Researcher: The target is a STAS domain-containing protein from Neisseriaceae: MQSEIRDNIVYVAGEVSVQTVNQAALAQFTQQCRQPEIHAVDLSQITRADSACLSLLLTALRQKAQGSLKIHNLPASVRDLAQLYEIEEWITA

The starting binder is a nanobody: QLQLVESGGGLVQAGGSMRLSCAASRNLGDYLNGWHRQAPGKQRELVAKILFELIKLADSVKGRFTISRDNTKNTVYLQMNSLKVEDTAVYYCAAWDFLREEEYWGQGTQVTVSS

Here is the predicted structure of the unmutated complex.
Amino acid sequence: MQSEIRDNIVYVAGEVSVQTVNQAALAQFTQQCRQPEIHAVDLSQITRADSACLSLLLTALRQKAQGSLKIHNLPASVRDLAQLYEIEEWITA
Amino acid sequence: QLQLVESGGGLVQAGGSMRLSCAASRNLGDYLNGWHRQAPGKQRELVAKILFELIKLADSVKGRFTISRDNTKNTVYLQMNSLKVEDTAVYYCAAWDFLREEEYWGQGTQVTVSS
Repeated sequence: MQSEIRDNIVYVAGEVSVQTVNQAALAQFTQQCRQPEIHAVDLSQITRADSACLSLLLTALRQKAQGSLKIHNLPASVRDLAQLYEIEEWITA
Repeated sequence: QLQLVESGGGLVQAGGSMRLSCAASRNLGDYLNGWHRQAPGKQRELVAKILFELIKLADSVKGRFTISRDNTKNTVYLQMNSLKVEDTAVYYCAAWDFLREEEYWGQGTQVTVSS
């Protein structure tokens, strides 16, 4: 996975899975989300996602005050997993 | 892999308190932890879940139960206060590892609330 800041949005690209979400990728993404000008994460460039994407998103939401970070273009598969684990309210709030 | 062992269950009078513990065989880090319960003849239901600072309690236990986690002891707790007869169930500890897509359950501990 890759993550970068563009126009005050963190864009995540590529495969976001148990095989690609390593400590380095998570640390970089977390640092990007922690910046005070960041209020959104965009997932439109993800090619494949599994439950590791939930961990990534929850880590990002932890960096911000509740409701101050928006998730754009949440993949349907990730939304379905969030519903299965009954944590959708933590991601969409 | 990850093993979960519940303890602290037993018999308690209505209005009483009880604390359940769930000891994990390794660090719980970024696991989603939960307590579920199953009363006789009913489906298993969520009681509480915790991930980092995020906590959710079932409506039926809000104000009476508290979930917490001690990462230094690899333990999840369920504090149950103002117990009611309808809280009688087998209580299960659970952990979900999103990074490995793995789900772990304990064996369960019986909680019986007498009137």

What does the site look like?

Modeller: It is largely helical. The target offers nonpolar and aromatic side chains, including Leu58, Tyr85, Ile87 and Trp90, alongside charged ones such as Asp50, Arg62, Glu86 and Glu89. The nanobody meets them mainly through its CDR2 and CDR3 loops. Numbering is sequential along each chain, with no antibody scheme. All structures and binding changes here are computed predictions, not measurements.

Researcher: In CDR3, binder Glu101 sits close to target Asp50. What does Glu101 to Asn do?

Modeller: This variant is expected to be a much stronger binder, and it becomes the working design. Asn101 only brushes target Val18, Ser51 and Tyr85, so the gain probably comes from removing repulsion between two negative charges. Elsewhere, binder Phe98 reaches target Leu58, and binder Lys56 takes over from Lys49 in hydrogen bonding to the target's Glu86 backbone.

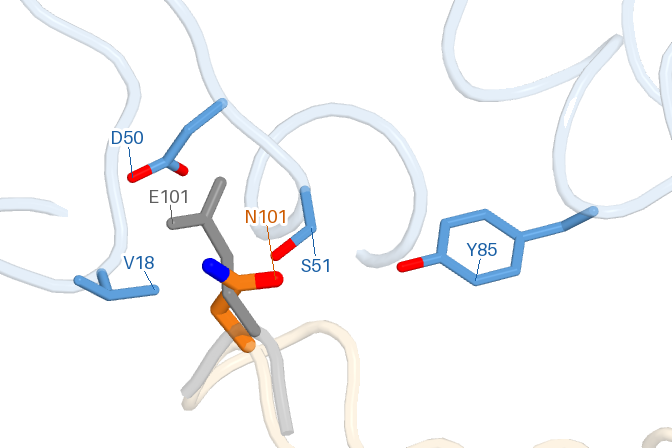
Glu101 to Asn, with the old side chain gray, the new one orange, and target Val18, Asp50, Ser51 and Tyr85 blue. The close-ups each come from a single predicted structure, whose polar contacts are dashed; the text follows the consensus of the predictions, so the two can differ.

Researcher: Its neighbor Arg100 grazes target Val18. How does Arg100 to Tyr fare?

Modeller: A much weaker binder is expected, so Arg100 stays. Tyrosine also grazes Val18, but binder Leu99 leaves target Ser55, Lys56 loses its backbone bond, and target Arg62 switches its salt bridge from binder Glu53 to Asp30. The harm may be indirect, through a shifted fit.

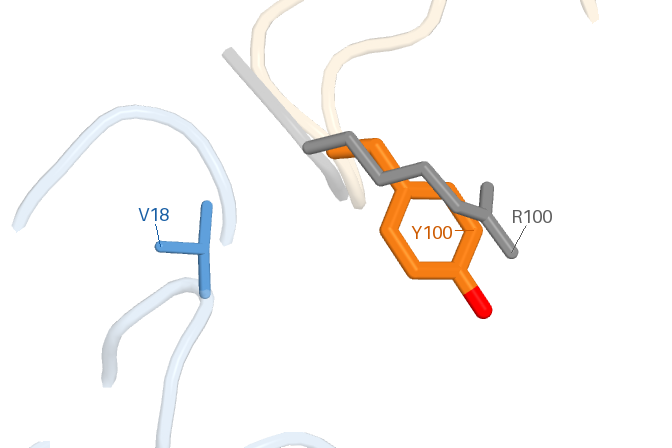
Arg100 to Tyr, beside target Val18.

Researcher: Binder Lys56, in CDR2, bonds to the target's Glu86 backbone, lies against Glu89 and Trp90, and forms a salt bridge with Glu89. What about Lys56 to Asn?

Modeller: It is expected to be a weaker binder and is set aside. Asn56 keeps the Trp90 contact and hydrogen bonds to Glu89, while binder Lys49 picks up the Glu86 backbone. The salt bridge is gone, though this variant alone cannot establish that as the cause.

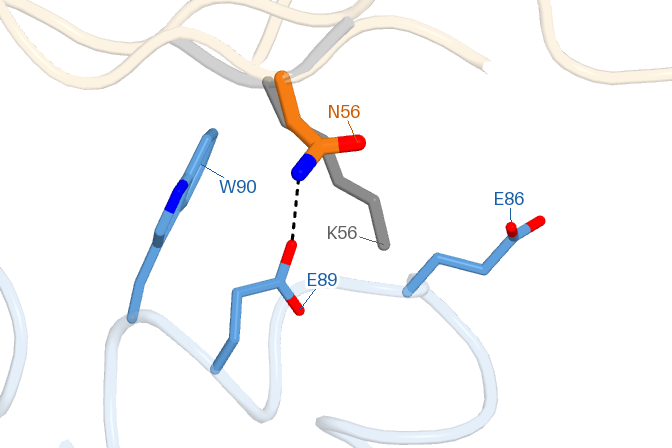
Lys56 to Asn, with target Glu86, Glu89 and Trp90.

Researcher: Ile50, in the same loop, hardly reaches target Trp90. What follows from Ile50 to Pro?

Modeller: The result is expected to be a far weaker binder, and Ile50 remains. The variant cannot be placed reliably on the target. Proline restricts the backbone and lacks an amide hydrogen, so it may distort the start of CDR2.

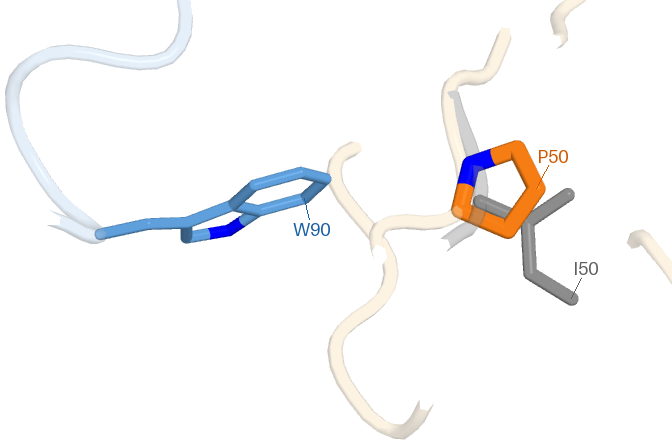
Ile50 to Pro, laid onto the earlier design's pose, near target Trp90.

Researcher: Back in CDR3, Asn101 lightly touches target Val18, Ser51 and Tyr85. And Asn101 to Arg?

Modeller: That is expected to give a weaker binder, so asparagine stays. Arg101 rests on Val18 and forms a salt bridge with target Asp50. However, binder Glu53 loses its bridge to target Arg62, and binder Phe98 loses a backbone hydrogen bond to target Ala52. Accommodating the long side chain may cost more than the new charge pair returns.

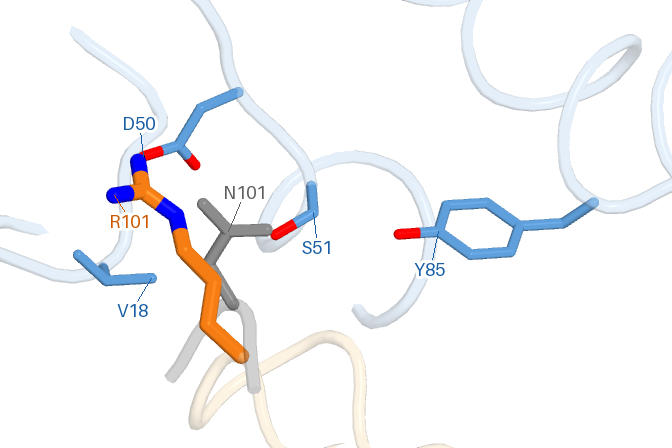
Asn101 to Arg, among target Val18, Asp50, Ser51 and Tyr85.

Researcher: Asp30, in CDR1, has no consistent target contact in the working design. What happens with Asp30 to Leu?

Modeller: The variant is expected to be a much weaker binder and is dropped. No dependable bound arrangement emerges, so contacts cannot explain it. Aspartate might support the loop's shape or complement the positive charge of nearby target Arg62.

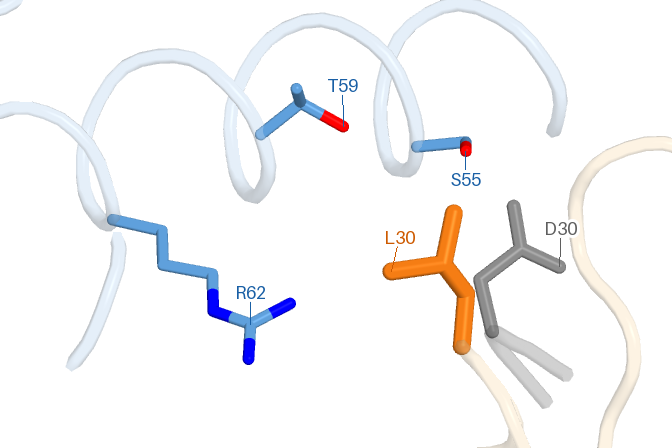
Asp30 to Leu, with target Ser55, Thr59 and Arg62.

Researcher: Binder Lys56 still engages target Glu86, Glu89 and Trp90. How does Lys56 to Ser compare?

Modeller: Predicted binding is about the same, and lysine is kept. Like asparagine, serine hydrogen bonds to Glu89 and touches Trp90, with binder Lys49 taking the Glu86 backbone. The salt bridge therefore looks dispensable, and the contacts don't explain why asparagine fares worse.

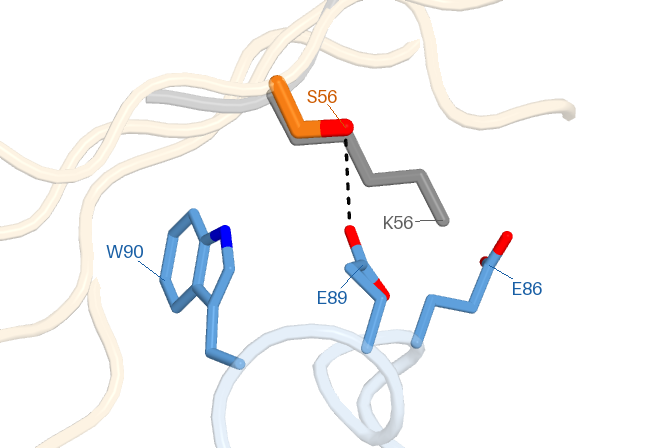
Lys56 to Ser, beside target Glu86, Glu89 and Trp90.

Researcher: Phe52 in CDR2 lies against target Arg62. What does Phe52 to Tyr bring?

Modeller: An equally strong binder is expected, more or less, and Phe52 stays. Tyrosine meets Arg62 too, suggesting that the ring makes the contact and the hydroxyl adds little.

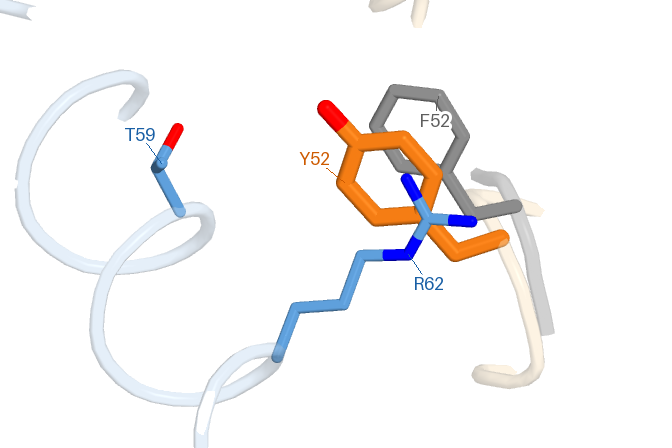
Phe52 to Tyr, near target Thr59 and Arg62.

Researcher: Next door, binder Leu51 nestles against target Leu58 and Trp90. What about Leu51 to Phe?

Modeller: This one is expected to be a stronger binder, and Phe51 joins Asn101 in the working design. Its partners are still Leu58 and Trp90. The larger aromatic side chain probably covers that hydrophobic patch more fully.

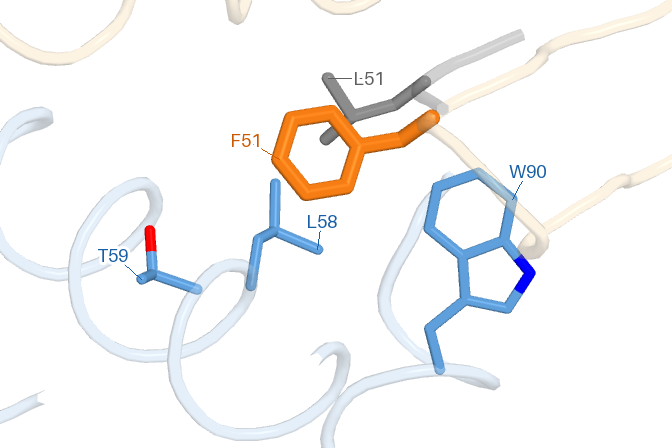
Leu51 to Phe, with target Leu58, Thr59 and Trp90.

Researcher: Glu103, in CDR3, makes only glancing contact with target Tyr85. How does Glu103 to Met do?

Modeller: A weaker binder is expected, so the substitution is not kept. Met103 finds no lasting partner, and binder Lys56 loses its bond to the target's Glu86 backbone. Glutamate may help indirectly, but the contacts leave the cause unclear.

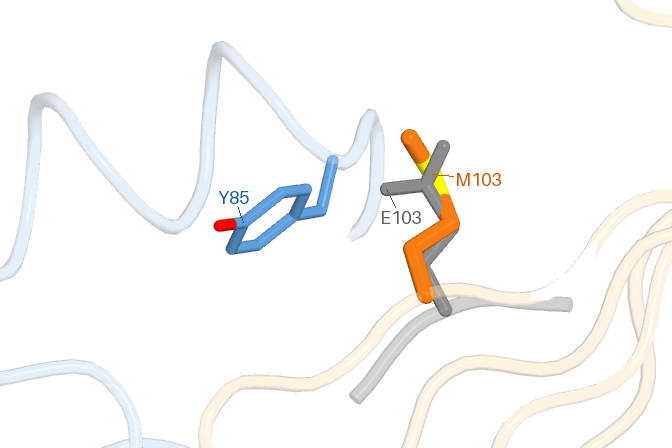
Glu103 to Met, beside target Tyr85.

Researcher: In this working design, binder Asn101 rests on target Ser51. What comes of Asn101 to His?

Modeller: Expected binding is essentially unchanged, and Asn101 remains. Histidine hydrogen bonds to Ser51 and leans on target Val18. Taken with glutamate and arginine, this suggests that the position suits a polar, largely uncharged side chain.

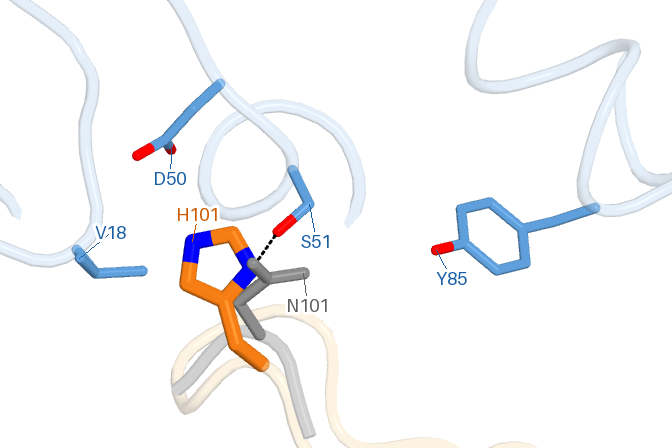
Asn101 to His, among target Val18, Asp50, Ser51 and Tyr85.

Researcher: Leu99 in CDR3 sits against target Val21 and Ser55. And Leu99 to Asp?

Modeller: The variant is expected to be a weaker binder, so leucine stays. Asp99 hydrogen bonds to Ser55 but gives up Val21. That bond probably cannot repay the lost hydrophobic contact and the cost of stripping water from a charge.

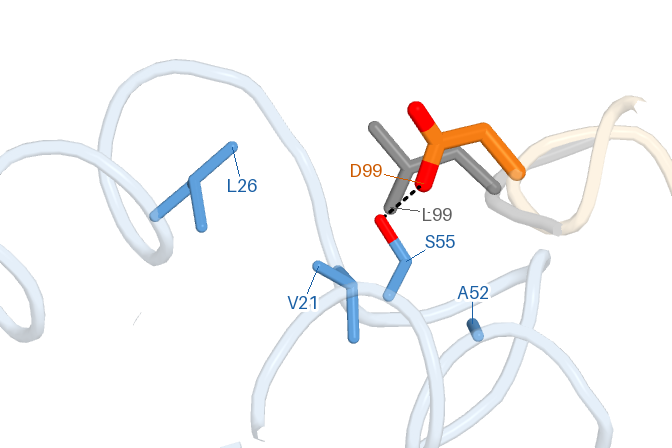
Leu99 to Asp, with target Val21, Leu26, Ala52 and Ser55.

Researcher: With Phe51 in place, binder Lys56 has the same links to target Glu86, Glu89 and Trp90. What does Lys56 to Ser do here?

Modeller: It is expected to be neither a stronger nor a weaker binder, and lysine is retained. Serine again hydrogen bonds to Glu89 and contacts Trp90, which apparently suffices in both backgrounds.

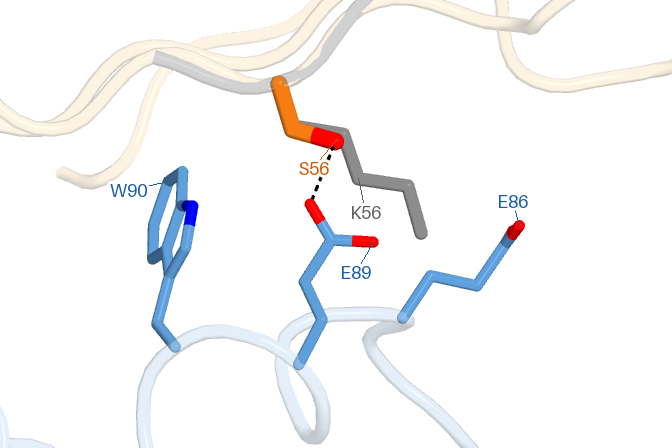
Lys56 to Ser in the Phe51 design, with target Glu86, Glu89 and Trp90.

Researcher: Ile55 in CDR2 just skims target Trp90. What about Ile55 to Val?

Modeller: Predicted binding holds about level, and Ile55 stays. Valine skims Trp90 as well, so the missing carbon probably contributes little.

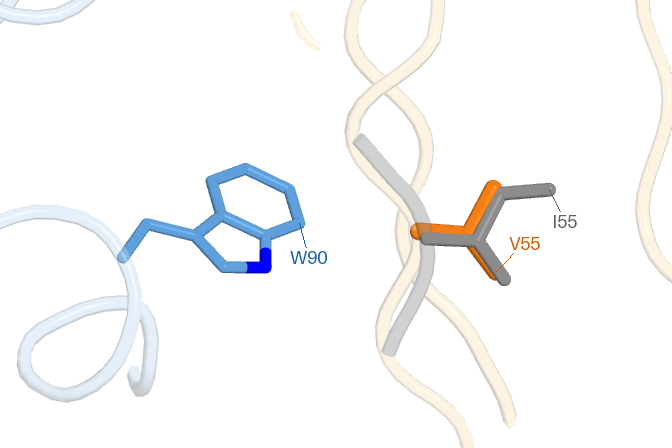
Ile55 to Val, near target Trp90.

Researcher: Glu53 in CDR2, earlier salt-bridged to target Arg62, now only brushes it. How does Glu53 to Phe fare?

Modeller: A stronger binder is expected, and Phe53 enters the working design. The ring lies against target Arg62 and Gln66. Binder Asp30 gains a salt bridge with Arg62, and binder Leu54 reaches target Leu61. The likely benefit is broader packing, with Asp30 still answering the arginine's charge.

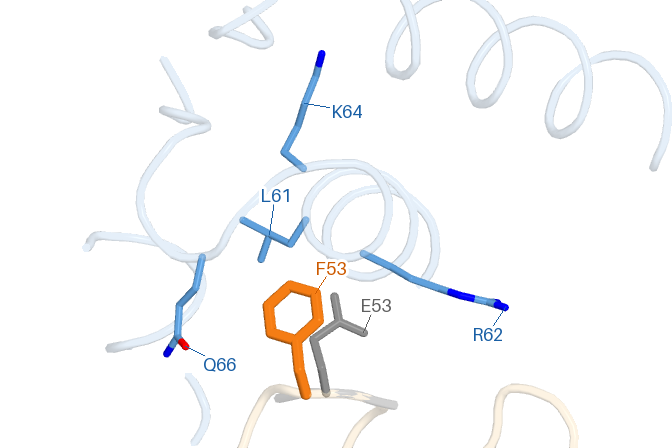
Glu53 to Phe, with target Leu61, Arg62, Lys64 and Gln66.

Researcher: Binder Ile55 still has only marginal contact with target Trp90. What does Ile55 to Leu change?

Modeller: The variant is expected to be a comparable binder and is not adopted. Leu55 makes a backbone hydrogen bond to Trp90, which binder Lys49 now touches too. With valine also neutral, the exact aliphatic shape seems unimportant here.

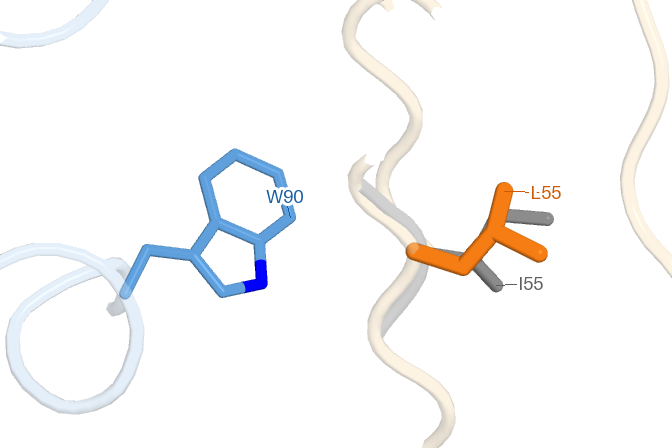
Ile55 to Leu, beside target Trp90.

Researcher: Which design comes out best overall?

Modeller: The one combining Glu101 to Asn, Leu51 to Phe and Glu53 to Phe. It is expected to be a much stronger binder than the start, and its interface is predicted with confidence. Its sequence is: QLQLVESGGGLVQAGGSMRLSCAASRNLGDYLNGWHRQAPGKQRELVAKIFFFLIKLADSVKGRFTISRDNTKNTVYLQMNSLKVEDTAVYYCAAWDFLRNEEYWGQGTQVTVSS

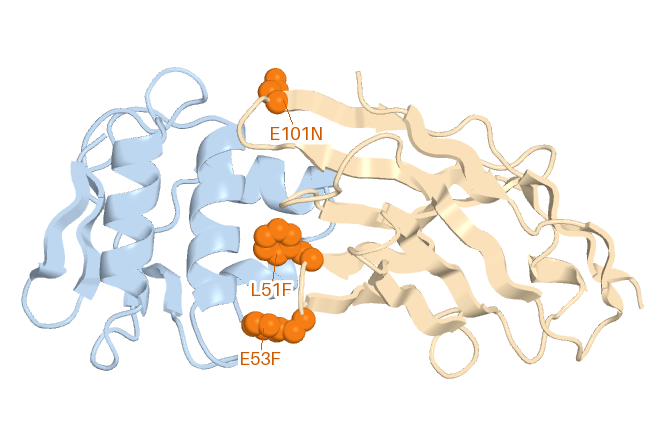
The whole final complex, with the target pale blue, the binder pale orange, and side chains that differ from the start as orange spheres.

Researcher: So what does this target want from a binder?

Modeller: The predictions favor an aromatic CDR2, with Phe51 on target Leu58 and Trp90, and rings at binder positions 52 and 53 against target Arg62, which also pairs with binder Asp30. Binder position 56 accepts lysine or serine beside target Glu89, and position 55 tolerates isoleucine, valine or leucine.

In CDR3, they favor hydrophobic Leu99 on target Val21 and a neutral polar residue at 101, near target Asp50. Binder Trp96 covers target Tyr85, while binder Phe98 spans target Ser51, Leu54, Leu58, Tyr85 and Ile87, although no variant tests either residue.

In the binder, they disfavor glutamate or arginine at 101, aspartate at 99, asparagine at 56 and proline at 50. They also favor keeping Asp30, Arg100 and Glu103, since having little direct contact with the target does not make a residue safe to replace.